Student: The target is alkylmercury lyase from Mycobacteriaceae: MRVEILSSSDCPNAAAAHELLVDCLAVLGIDTAIVERVGPFPSPSVLIDGTDVMCPDQPPTGDFCRLDLPTRELIFAALRRAVAAES

The starting binder is a nanobody: QVQLQESGGGLVQAGDSLRLSCAASGRDLNLPYMGWFRQAPGKEREFVAGISLSTGLEHYADFVKGRFTISRDNVKNTVYLQMNSLKPEDTAVYYCAAVEITRDGGQIRLRRYWGQGTQVTVSS

In silico complex, binder last:
Amino acid sequence: MRVEILSSSDCPNAAAAHELLVDCLAVLGIDTAIVERVGPFPSPSVLIDGTDVMCPDQPPTGDFCRLDLPTRELIFAALRRAVAAES
Amino acid sequence: QVQLQESGGGLVQAGDSLRLSCAASGRDLNLPYMGWFRQAPGKEREFVAGISLSTGLEHYADFVKGRFTISRDNVKNTVYLQMNSLKPEDTAVYYCAAVEITRDGGQIRLRRYWGQGTQVTVSS
């Protein structure tokens, strides 16, 4: 699976999303690298296999700071689906 | 290298409590997360509880709900698992796990370390 965090400089929630993603990977026992991408993205965006866990129907477009974070449950569900797909 | 030392397992009766400890040692530790897994005979190892050492956030498997509590002592690099209201189905080898984080060229890598395990046996 491919795990990514997309961020822009100066967005206040990027560090919190990073910690949450690390905690979720640790809990599920997933030993994958997190690819960090900095650029003109909605920040922060957590992608599992290229899919934004908060907006799975749309690619991450735009350059703005998100005020909300994905929930732990959304990240868990996306990670469990990715693990099952690799079976 | 990270080394994990577990203690506190044993044989108890249903309804009893036990407290497990796991001390981490090693050079230049960067351990954002520690936790407990268990493995019953003939079953896969499963997550029990975990704690972020940076934020203190706790995570529990659904089967734990309200019976076990994870805690930390950051000065000693030690985590504890207080297990209350033990049931025979809690019988397993309990493993401590720790996660080390490294950064490498725009990637964050997680490396997991395991303790030797401590046996918990709950008789009816």

How does it sit on the target?

Tutor: The predictions do not settle on a placement, so it has no contacts we can trust. Every structure here is computed, and every gain or loss in binding is a prediction rather than a measurement. Residues are numbered sequentially along each chain, not by an antibody scheme. Each candidate is made from the incumbent, the best design so far, and compared with it.

Student: The first candidate has T55Y in the binder's CDR2 loop and Q107H in CDR3. What happens?

Tutor: The pair is predicted to diminish binding. It brings a ring into each loop, but the binder still has no reliable placement, so contacts cannot explain the loss. The starting design remains the incumbent.

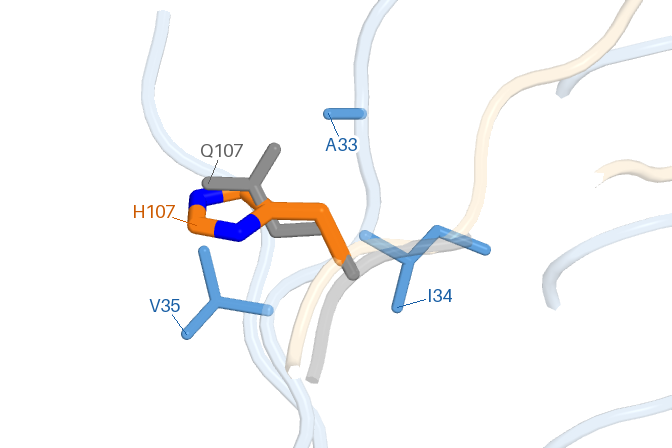
Q107H is shown near target A33, I34 and V35, with the old side chain gray, the new one orange and target residues blue. These views use one predicted model apiece and draw its polar contacts as dashes; the discussion ignores those that don't recur across predictions.

Student: What about Y33M in CDR1, S54N in CDR2 and R103I in CDR3?

Tutor: Together they are predicted to diminish binding, and they are dropped. An aromatic ring and a positive charge go while an amide arrives. The pose stays uncertain, and no single replacement can be blamed.

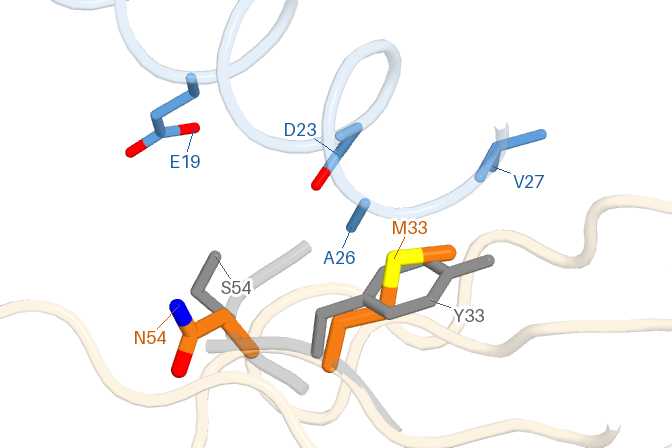
Y33M and S54N are shown with target E19, D23, A26 and V27.

Student: Suppose Y33M comes with T55Y and R103S instead?

Tutor: Predicted binding is about unchanged, so the incumbent stays. There is still no dependable pose, and the replacements could either matter little or offset one another.

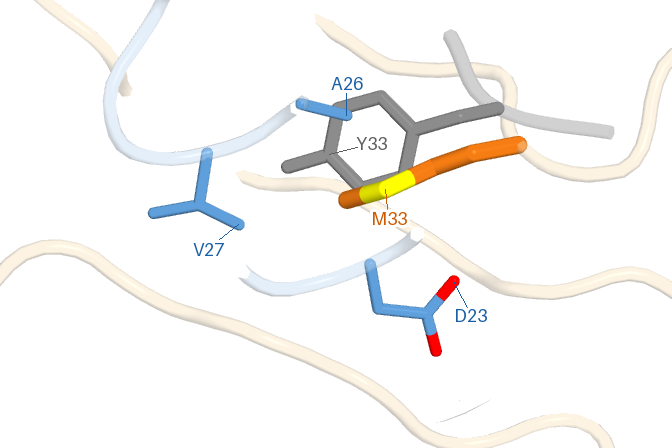
Y33M is shown with target D23, A26 and V27.

Student: And Y33L with I108K, in CDR3?

Tutor: This candidate is predicted to diminish binding and is set aside. Lysine puts a charge where a hydrophobic side chain was, but without a settled placement, its part in the loss is unknown.

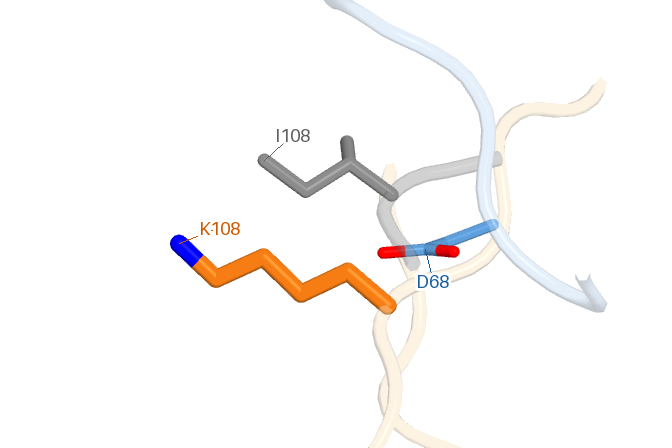
I108K is shown near target D68, with the old binder overlaid on the new pose.

Student: How do Y33R, R103G and I108V fare?

Tutor: They too are predicted to diminish binding. A positive charge effectively moves from CDR3 to CDR1, and glycine may loosen CDR3, but the complex is too uncertain to support an explanation.

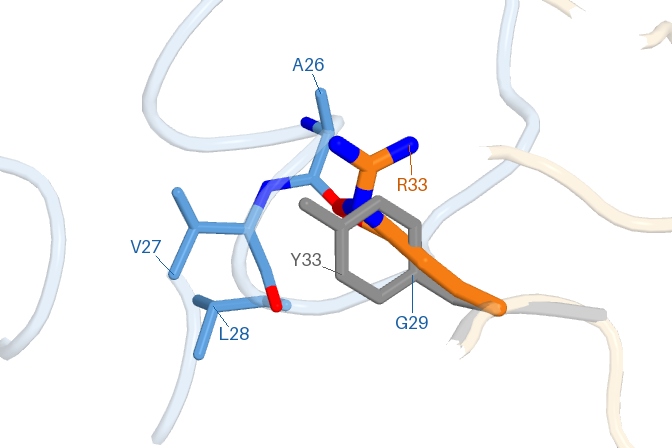
Y33R is shown near target A26, V27, L28 and G29, with the old binder overlaid on the new pose.

Student: What comes of H59D in CDR2 with I101M in CDR3?

Tutor: The prediction is diminished binding, so neither is kept. One adds a negative charge and the other trades a branched side chain for a flexible one. Where either would meet the target remains unresolved.

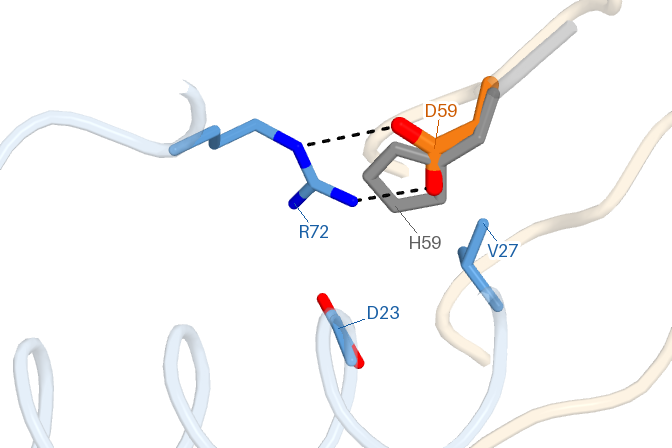
H59D is shown with target D23, V27 and R72.

Student: What does I101F do alone?

Tutor: It is predicted to diminish binding. This loss belongs to a single replacement, so the position may suit a bulky ring poorly, though there is no trustworthy pose to check that against.

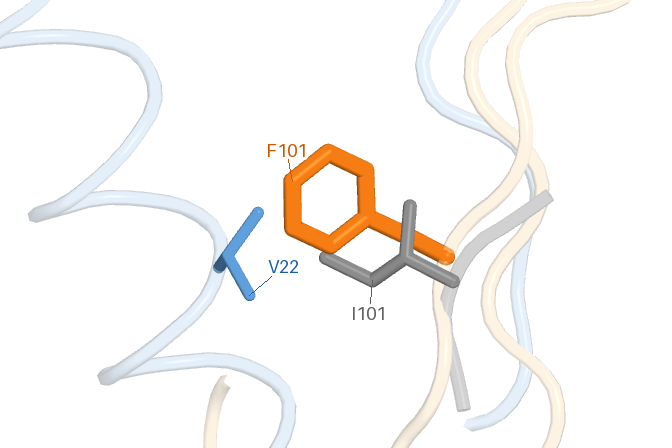
I101F is shown with target V22.

Student: And R103A with G106D, both in CDR3?

Tutor: That combination is predicted to diminish binding, leaving the starting design in place. The loop becomes more negative and loses a flexible glycine, but again no firm contacts reveal the cause.

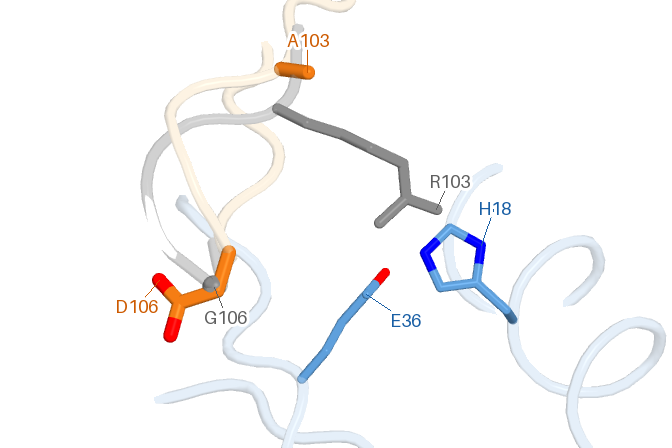
G106D and R103A are shown with target H18 and E36.

Student: What does Y33M do alone?

Tutor: It is predicted to boost binding, and this candidate becomes the incumbent. The binder now has a well-defined pose, with its M33 resting against D23 and V27 on a target helix. A flexible, nonpolar side chain probably fits there better than tyrosine with its polar hydroxyl. In the earlier candidates containing Y33M, the accompanying replacements apparently cancel this benefit.

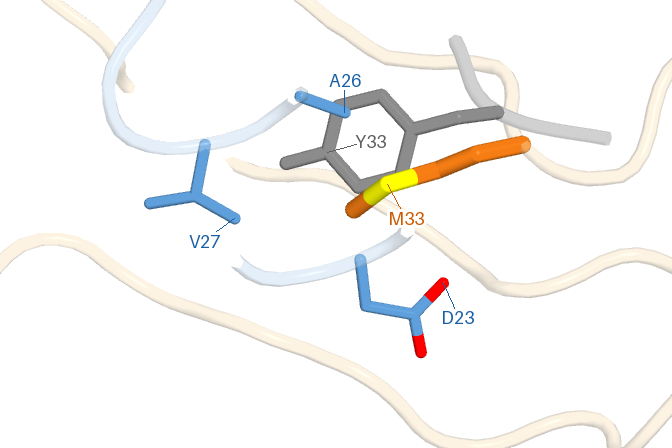
Y33M is shown with target D23, A26 and V27.

Student: With M33 carried forward, what about G106A and R112W in CDR3?

Tutor: In the incumbent, binder G106 forms a backbone-to-backbone hydrogen bond with E36 on a target strand. Binder R112 lies against target A26, hydrogen-bonds to its backbone and makes a salt bridge with target D31. The replacements are predicted to diminish binding greatly and are discarded. The defined pose disappears. Tryptophan cannot keep the salt bridge, and alanine may restrict the loop's shape, so either could contribute.

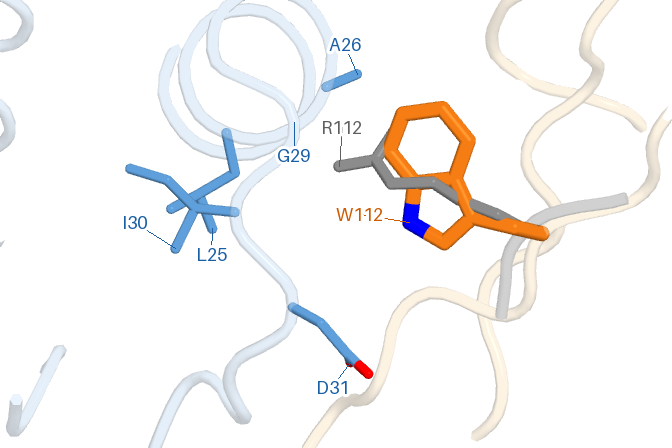
R112W is shown with target L25, A26, G29, I30 and D31.

Student: How about I108Y, L110V and R112T, all in CDR3?

Tutor: Binder I108 pairs its backbone with target I34 and nestles against I34 and E36. Binder L110 touches target L25, while R112 holds target A26 and D31. This set is also predicted to diminish binding sharply, so the incumbent stands. The placement becomes unreliable again. Tyrosine might crowd the pairing with the strand, but this candidate cannot separate that from the other changes.

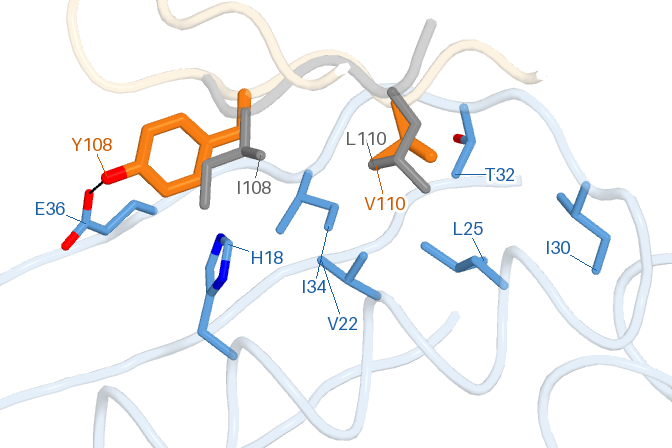
I108Y and L110V are shown with target H18, V22, L25, I30, T32, I34 and E36.

Student: What happens with M33F?

Tutor: The methionine contacts target D23 and V27. Phenylalanine is predicted to boost binding greatly, giving a new incumbent. F33 keeps both contacts and adds target A26, while binder L110 now also reaches target I34. The flat ring probably covers this largely nonpolar patch of helix more fully. The original tyrosine differs only by a hydroxyl, which suggests that a polar tip is unwelcome here.

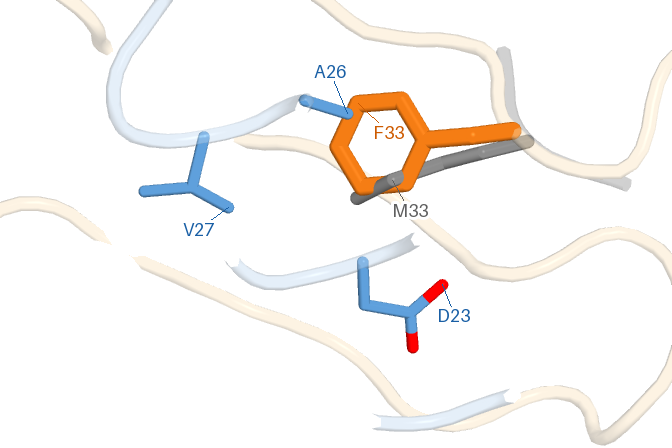
M33F is shown with target D23, A26 and V27.

Student: On that incumbent, what do L110V and R112T do?

Tutor: Beforehand, L110 touches target L25 and I34. R112 lies against target A26 and G29, with its hydrogen bond to A26 and salt bridge to D31. The pair is predicted to boost binding and is carried forward.

V110 gives up L25, keeps I34 and gains a backbone-to-backbone hydrogen bond with target T32. T112 hydrogen-bonds to D31 through both backbone and side chain. Over in CDR2, binder S52 and T55 gain hydrogen bonds to target D23, and binder S54 meets target E19. Short, beta-branched residues favor an extended backbone, so they may help CDR3 lie along the target strand. The result also casts suspicion on I108Y in the earlier triple, although position 33 differs between those candidates.

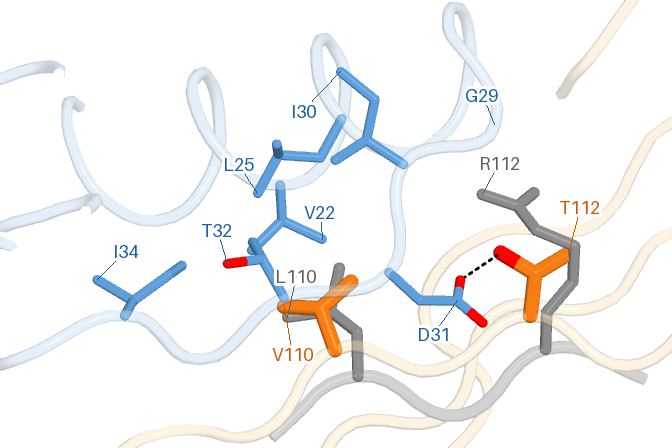
L110V and R112T are shown with target V22, L25, G29, I30, D31, T32 and I34.

Student: And I101V, G106N and R109T in CDR3?

Tutor: I101 rests on target V22, G106 pairs with the backbone of target E36, and R109 only grazes target T32 and A33. Together the replacements are predicted to boost binding, and all three enter the incumbent. V101 still meets V22, and T109 stays peripheral. N106 keeps the backbone pairing and adds another hydrogen bond to the backbone of E36. That bond is a plausible contributor, but the credit belongs to the group.

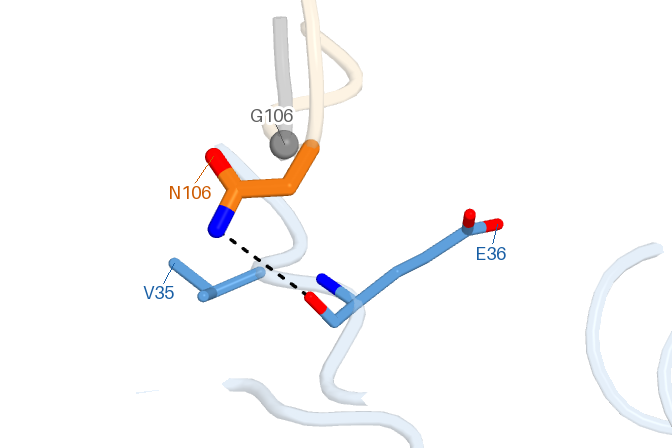
G106N is shown with target V35 and E36.

Student: What about F33L?

Tutor: The ring covers target D23, A26 and V27. Replacing it with leucine is predicted to diminish binding greatly, so F33 stays. L33 touches target V22 and D23, leaving A26 and V27. Binder S52 also loses its hydrogen bond to D23, and binder S54 and T55 lose contact with target E19. Being hydrophobic seems insufficient here: methionine and phenylalanine both reach V27, and the ring may also help seat CDR2.

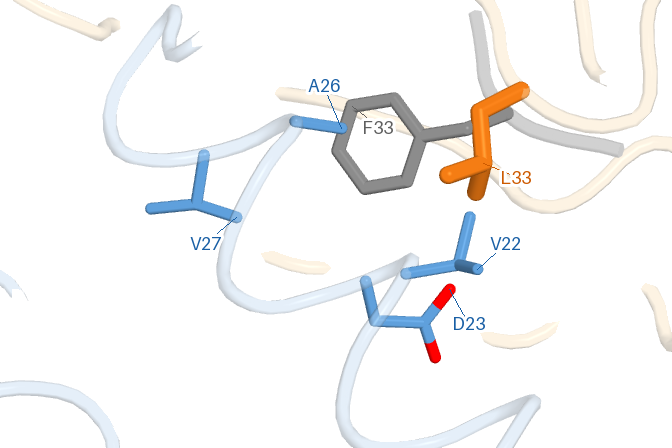
F33L is shown with target V22, D23, A26 and V27.

Student: How does H59S fare?

Tutor: Binder H59 hydrogen-bonds to target D23 and R72 and leans on D23 and V27. Serine is predicted to diminish binding and is not kept. It retains only the bond to R72, and binder T55 stops packing against D23. Histidine probably suits this spot because its ring offers both polar atoms and a surface to pack against, which serine is too small to match.

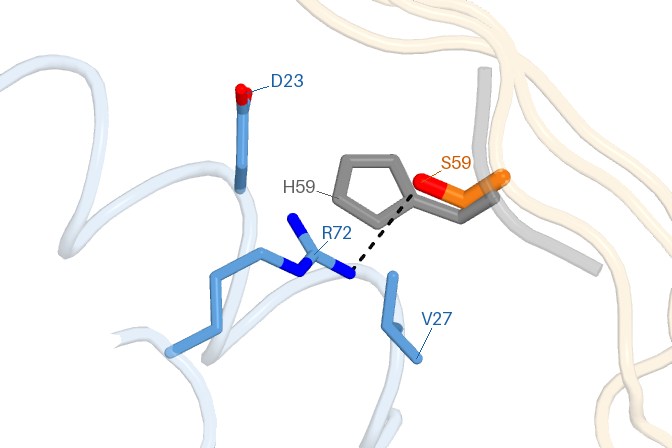
H59S is shown with target D23, V27 and R72.

Student: And R103K?

Tutor: Binder R103 forms a salt bridge with target E36. The replacement is predicted to leave binding essentially unchanged, and the incumbent keeps arginine. K103 makes the same salt bridge, suggesting that the positive charge matters more than the group carrying it.

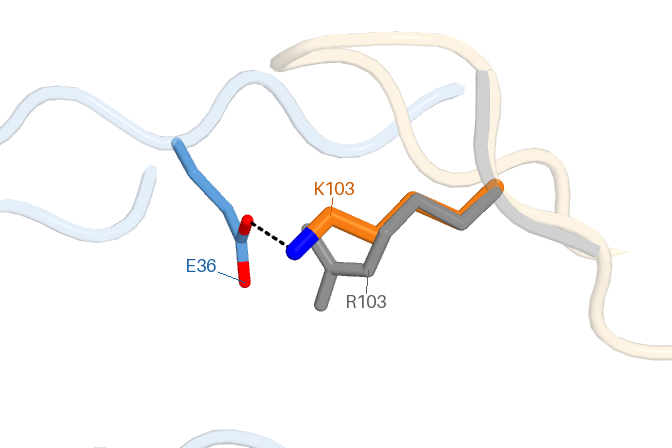
R103K is shown with target E36.

Student: Which design comes out best overall?

Tutor: The incumbent carrying Y33F, I101V, G106N, R109T, L110V and R112T relative to the start. Together these are predicted to boost binding greatly, and the modelled interface is confident.

Its sequence is: QVQLQESGGGLVQAGDSLRLSCAASGRDLNLPFMGWFRQAPGKEREFVAGISLSTGLEHYADFVKGRFTISRDNVKNTVYLQMNSLKPEDTAVYYCAAVEVTRDGNQITVRTYWGQGTQVTVSS

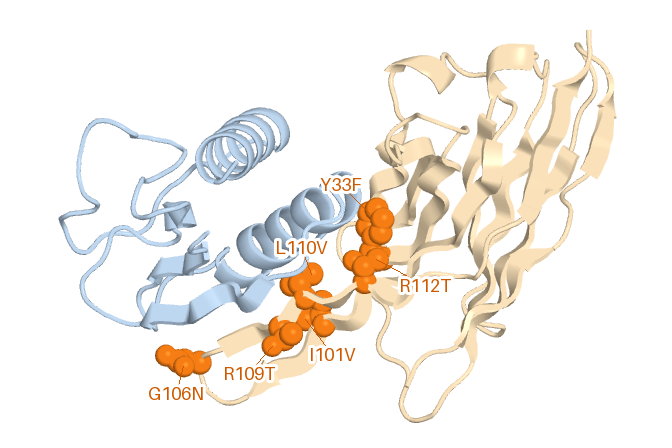
The whole final complex is shown with the target pale blue, the binder pale orange and side chains that differ from the start as orange spheres.

Student: So what does this target want from a binder?

Tutor: The predictions favor a binder that covers a helix while pairing with the neighboring strand. On the helix, they favor phenylalanine at binder position 33, over target D23, A26 and V27. Binder S52, T55 and H59 offer hydrogen bonds to D23, with H59 also reaching target R72. Nonpolar binder residues F47, V99 and V101 meet target V27, A26 and V22 respectively, though F47 and V99 are never varied.

Along the strand, they favor backbone hydrogen bonds from binder N106, I108 and V110 to target E36, I34 and T32. Compact, beta-branched V110 and T112 are favored as a pair, with T112 bonding to target D31. Either arginine or lysine at binder position 103 can partner E36.

The single replacements argue against tyrosine or leucine at 33, serine at 59 and phenylalanine at 101. Tyrosine or lysine at 108 and tryptophan at 112 also look unfavorable for predicted binding, with less certainty because each appears only alongside other replacements.